# Editing a nanobody against a Campylobacterales beta-lactamase

A phenylalanine stands out on one helix of our target, a beta-lactamase from Campylobacterales, offering a flat, greasy ring amid charged and polar neighbours. What should a nanobody bring to such a surface?

The target, possibly one domain of the full protein: MLSEAIAFYNQNEFAKALPIFQKLANEKNSEAQFYLGMMYENGEGVFCNIETAKSWYRKASRGRNPDADFRLQSIDQKTNCRC

The starting nanobody: QVQLVESGGGSVQAGGSLRLSCAASGNTSSIKAWGWFRQAPGKEREGVAALFLVLGSTYYADSVKGRFTVSLDNAKNTVYLQMNSLKPEDTALYYCAASTLRYVPLYSLESNMDYWGQGTQVTVSA

The two are predicted to dock like this:
């Protein structure tokens, strides 16, 4: 399920990726939580919401996802997505 | 298909600077991430820096943070690596790489690159 959602995400098929990431993220999959955070940060298949993105990234970081740590360190420097 | 050609390598003394260039040709609009990698003799290739176009952010390995800067000239389809305060430990063959993925996970950065240059040598003498 996770690899399928990542493939949809990389093909810009956000409507197909979102429900899979949401299910896995609710099941505490830290990689799915990370991708869901990116979708909210960039408004991909959802309205952009930086606070929701940070919330998902924090959950992924608690699951020891290193990419979430990278995004949390960088998110205030990003200027290309403002809701 | 995308072709990548690095240039700008050479020899410098410790404390010096070099700027590497990586020019892309072909289907360059498909590129969504750029990476710089290096391989020292007898060592595995390691990621040095990445530029994630979708996120609009950059990654640097801890060993080069504050010394190296990656940048992109979209008009020229060329990514640069500015290397300052060079150390003998920076001696390596430097590679440019590119990916079509919207995001490349950091611990699989190398394996998810779709296109690779041939490398350019950087030698830093004490």

Every structure and outcome here is computed rather than measured, so real binding may differ. Residues are numbered sequentially along each chain, with no antibody numbering scheme.

That phenylalanine is the target's F70. The binder meets the site with two loops, CDR2 (including positions 52 to 59) and CDR3 (including 101 to 107). Each round edits the best design so far, which we call the template.

## L53Y

Is L53Y predicted to improve on the template? No, it is a large step backward. Neither leucine nor tyrosine at this CDR2 position makes steady contact with the target, yet the binder's nearby L55 loses its packing against the target's M38. Perhaps the bulkier ring disturbs the shape of the loop, displacing a residue that does touch.

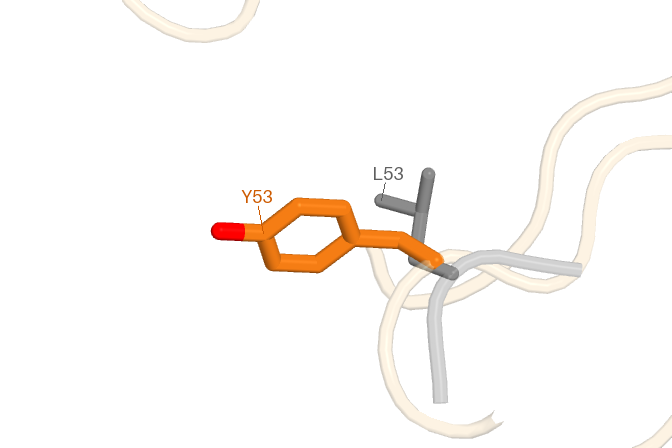
L53Y, with the old side chain in gray and the new in orange; target residues, blue in these close-ups, are too distant to appear here. In every panel, a dashed line is a polar contact in that particular model; some don't hold up in repeat predictions, and the text doesn't count them.

## Y103I

What is the predicted binding verdict on Y103I? Unfavorable, with much weaker binding. The binder's Y103, in CDR3, packs against the target's F34, M38 and D67 and hydrogen bonds to D67. With isoleucine, the complex cannot be modelled with confidence. Isoleucine is hydrophobic too, but it probably lacks both the reach of the ring and the polar tip this spot calls for.

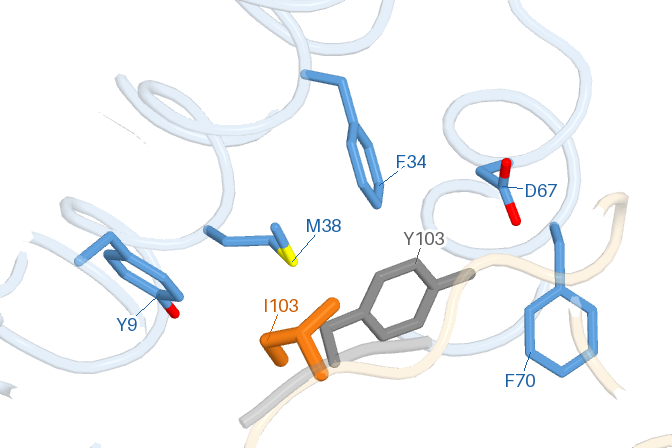
Y103I beside the target's Y9, F34, M38, D67 and F70.

## F52I

Would F52I be expected to make the binder worse or better? Far worse. The binder's F52, in CDR2, rests against the target's F70, whereas isoleucine finds no lasting contact. The hydrogen bond from the binder's S57 to the target's R71 also disappears. A shorter, branched side chain seems unable to replace the meeting of two aromatic rings.

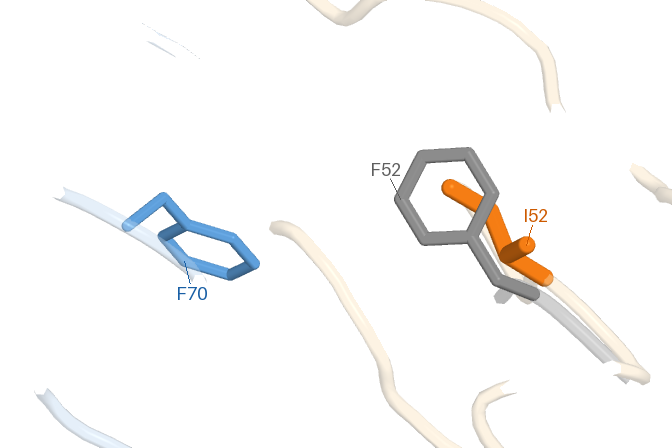
F52I beside the target's F70.

## R102Y

Should R102Y count as a predicted gain of binding? No, it is a heavy loss. The binder's R102, in CDR3, packs against the target's Y9, N10 and F14, makes a backbone hydrogen bond with N10, hydrogen bonds to N12 and forms a salt bridge with E44. The tyrosine variant has no reliable placement. A neutral, rigid ring presumably cannot match arginine's long stem and charged, hydrogen-bonding tip.

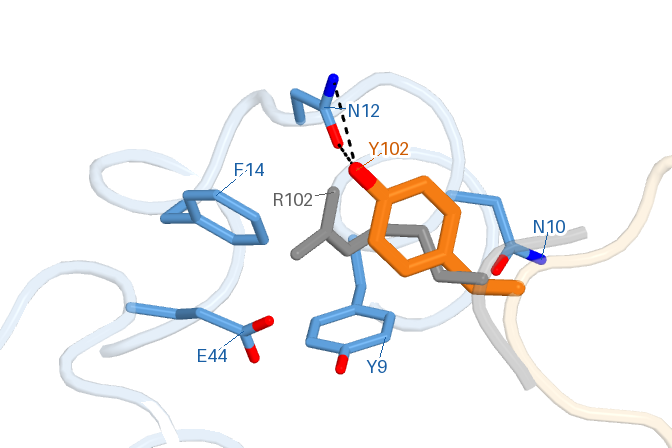
R102Y among the target's Y9, N10, N12, F14 and E44.

## V54A + Y103W

Could V54A + Y103W cost the binder some of its predicted grip? Yes, the grip loosens. At CDR2 position 54, alanine only brushes the target's N42 and E44, as valine does. Tryptophan keeps the tyrosine's contacts and also reaches the target's F70 and R71. However, the binder's F52 no longer packs against F70, nor its L106 against D67. The larger ring may crowd its neighbours, though we cannot separate the two edits.

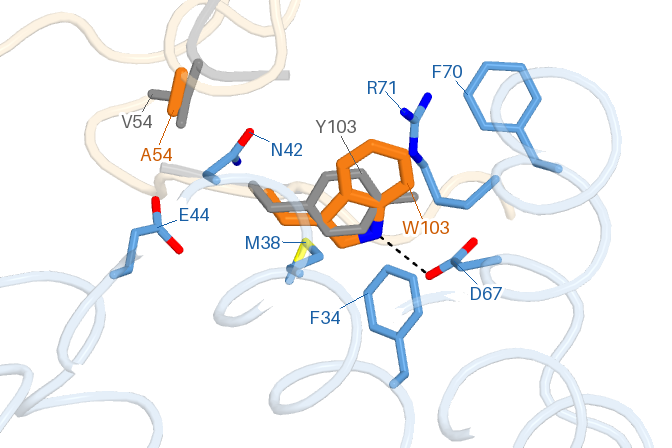
V54A + Y103W with the target's F34, M38, N42, E44, D67, F70 and R71.

## L55V + Y103D

Does L55V + Y103D come out ahead in the prediction? No, it falls far behind. The binder's L55 normally lies against the target's M38 and R71, and Y103 shares M38 while bonding to D67. The variant yields no trustworthy arrangement. Valine shortens the leucine's reach, and aspartate brings negative charge toward the acidic D67, so either edit could be responsible.

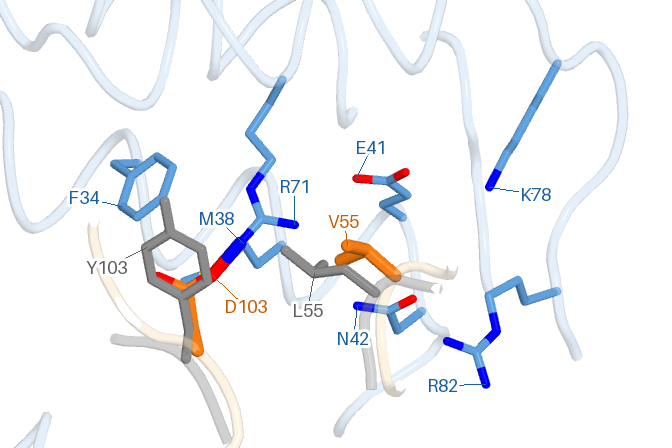
L55V + Y103D near the target's F34, M38, E41, N42, R71 and R82.

## P105K

What is the computed verdict on P105K? Strongly unfavorable. The binder's P105 only grazes the target's Y35 and D67, yet with lysine the binder's position becomes uncertain. Such light contacts do not explain the loss. Proline restricts the backbone, so it may hold CDR3 in shape between Y103 and L106.

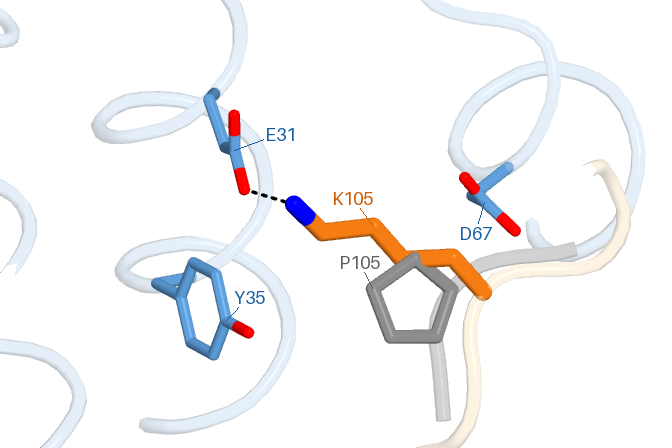
P105K near the target's E31, Y35 and D67.

## V54I

Should we expect worse binding from V54I, or better? Better. The binder's valine skims the target's N42 and E44, and isoleucine adds a faint touch on R82. One extra carbon may fill the edge of the interface while preserving valine's branched shape, although the contacts change too little to settle the reason. V54I joins the template.

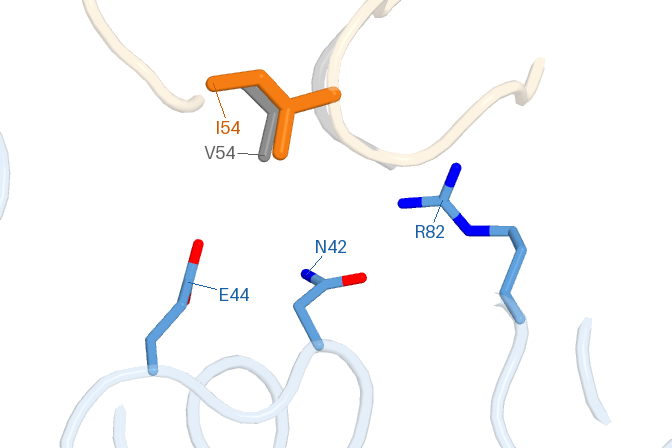
V54I near the target's N42, E44 and R82.

## L53P + Y103R

Does L53P + Y103R gain binding in the model? No, it loses a great deal, and no dependable complex emerges. The binder's L53 has no steady contact to lose, but proline could distort CDR2. Arginine might in principle pair with the target's D67, yet it gives up the ring that packs against F34 and M38. Either change may do the damage.

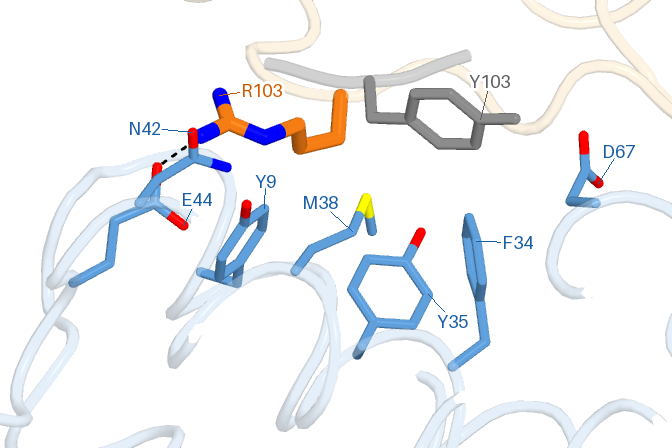
Y103R among the target's Y9, F34, Y35, M38, N42, E44 and D67.

## R102Y + L106H

Might R102Y + L106H loosen the predicted grip? Yes, drastically, leaving the binder without a convincing placement. Tyrosine again removes the arginine that links the target's N12 and E44. Histidine replaces the binder's L106, which packs against the target's D67 and F70 and makes a backbone hydrogen bond with D67. Since R102Y is very costly alone, we learn little about the histidine.

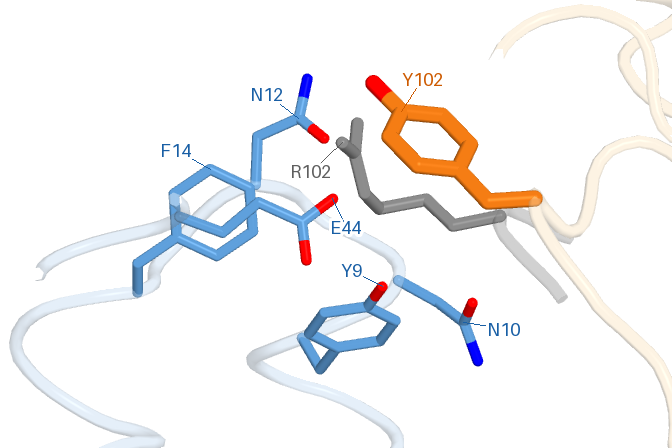
R102Y, with the variant laid onto the earlier design's pose, beside the target's Y9, N10, N12, F14 and E44.

## T58S + L106A

Is T58S + L106A a predicted improvement? No, it is a major setback, and how the variant would sit is unclear. The binder's T58 has only a glancing contact with the target's F70, while L106 presses against both F70 and D67. Trimming leucine to a methyl group is the likelier cause, but neither edit is tested alone.

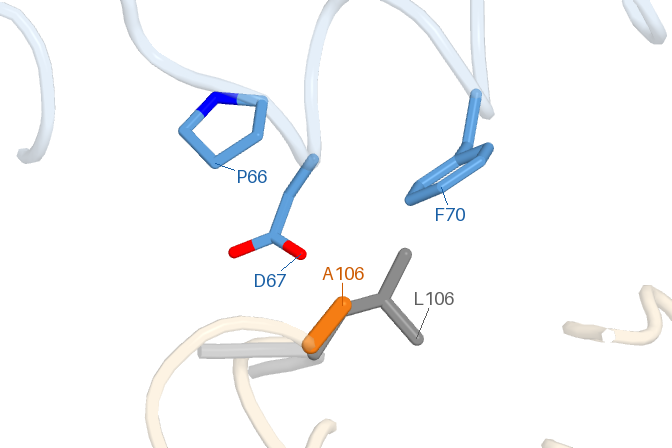
L106A beside the target's P66, D67 and F70.

## L101Q

What verdict does the model give L101Q? Unfavorable, with weaker binding. The binder's L101, in CDR3, packs against the target's N10, and glutamine hardly reaches it. Pairing two amides sounds attractive, but no hydrogen bond appears, so the leucine's packing seems to be lost without compensation.

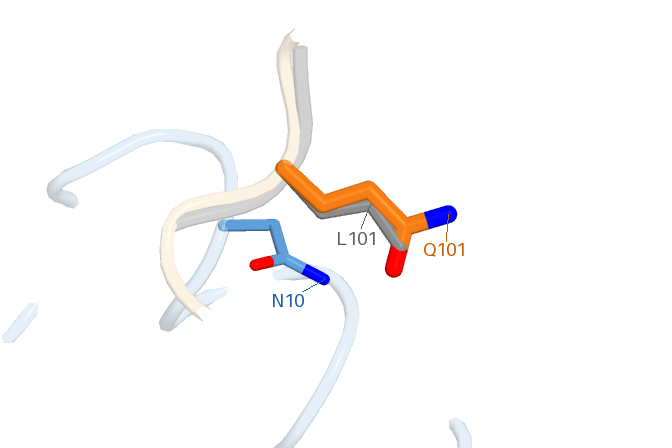
L101Q beside the target's N10.

## G56W

Would G56W make the modelled binding worse or better? Neither, as it stays about the same. The binder's G56 lies just within reach of the target's R82, while tryptophan makes no steady contact. Next door, the binder's S57 begins packing against the target's F70. The large ring probably points away from the interface, and the template stays unchanged.

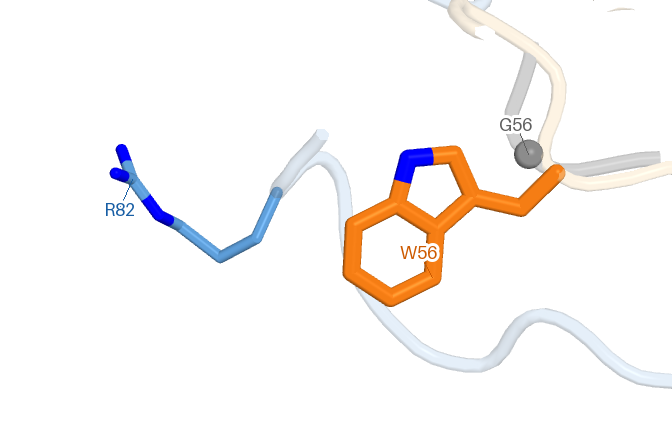
G56W near the target's R82.

## G56D + S57A

Should we consider G56D + S57A a predicted gain? Yes, it gains binding. Aspartate loses glycine's faint touch on the target's R82 and has no steady partner here. Alanine gives up serine's hydrogen bond to the target's R71 and packs against F70 instead. A methyl group may suit that ring, and a negative charge may suit the nearby arginines, but we cannot divide the credit. Both edits enter the template.

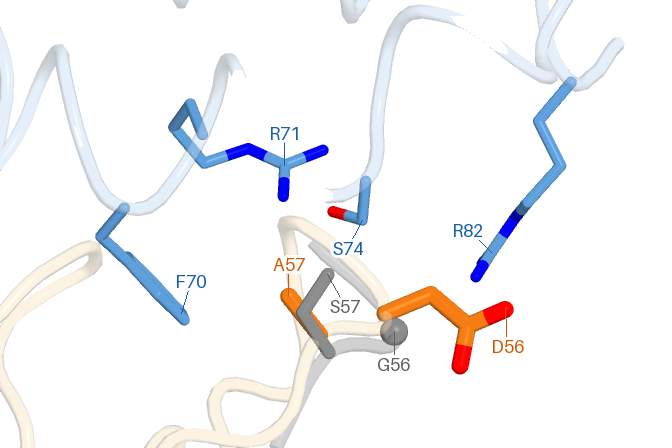
G56D + S57A with the target's F70, R71, S74 and R82.

## R102H + Y103W

Could R102H + Y103W weaken the computed grip? Yes, severely. Histidine still packs against the target's Y9 and N10 and hydrogen bonds to N10 and N12, but it loses F14 and the salt bridge with E44. Tryptophan again spreads onto the target's F70 and R71, while the binder's F52 loses F70 and its L55 loses R71. Lost charge and crowding may both contribute.

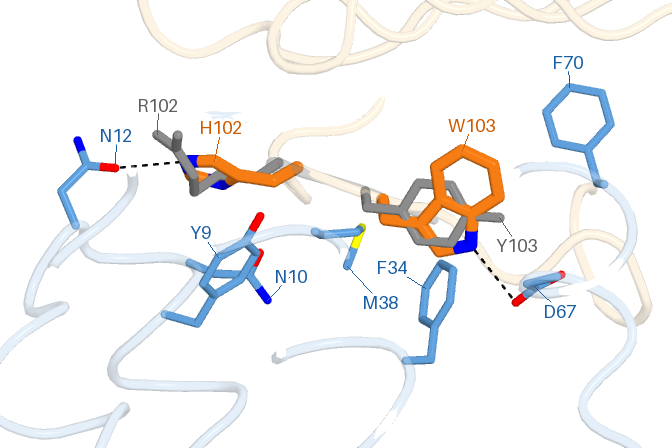
R102H + Y103W with the target's Y9, N10, N12, F34, M38, D67 and F70.

## Y107R

Is Y107R predicted to beat the template? Yes, it is an improvement. The binder's Y107, in CDR3, makes only marginal contact with the target's E31 and D67. Arginine hydrogen bonds to the backbone of the target's R64 and packs against P66, probably because its flexible length reaches a loop that the ring misses. The binder's I54 also gains a backbone hydrogen bond with the target's R82. Y107R is carried forward.

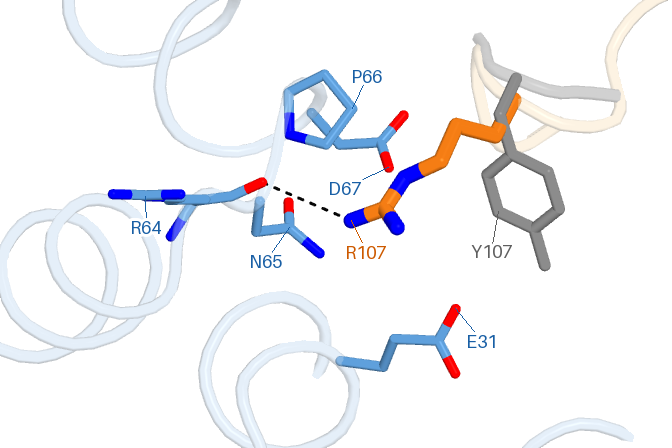
Y107R near the target's E31, R64, N65, P66 and D67.

## What does this target want?

The best design carries V54I + G56D + S57A + Y107R. It is predicted to bind far better than the start, with a confidently modelled interface in which the binder's D56 now packs against the target's R82.

Its sequence: QVQLVESGGGSVQAGGSLRLSCAASGNTSSIKAWGWFRQAPGKEREGVAALFLILDATYYADSVKGRFTVSLDNAKNTVYLQMNSLKPEDTALYYCAASTLRYVPLRSLESNMDYWGQGTQVTVSA

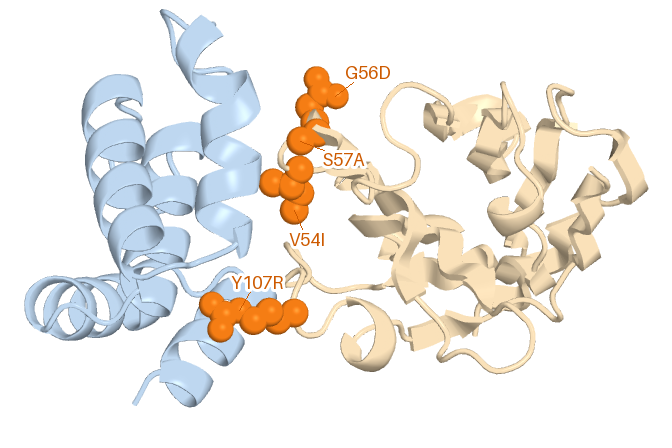
The final complex, with the target in pale blue, the binder in pale orange and side chains that differ from the start as orange spheres.

The predictions favor keeping two CDR3 anchors. Position 102 wants arginine, long enough to lie along the target's Y9, N10 and F14 and charged to pair with E44. Position 103 wants tyrosine, with a ring for the target's F34 and M38 and a hydroxyl for D67. Every variant that replaces either anchor fares worse.

Around the target's F70, the modelled interface favors hydrophobic cover from the binder's F52, A57, Y59 and L106, although Y59 is never varied. Leucines at 55 and 101 add packing against the target's M38 and R71, and against N10, respectively. The predicted gains come at the rim, from isoleucine at 54, aspartate with alanine at 56 and 57, and arginine at 107.

The predictions argue against shrinking the central side chains, or enlarging them at their neighbours' expense. They also favor leaving the binder's L53 and P105 alone, since residues that scarcely meet the target may still shape the loops that do.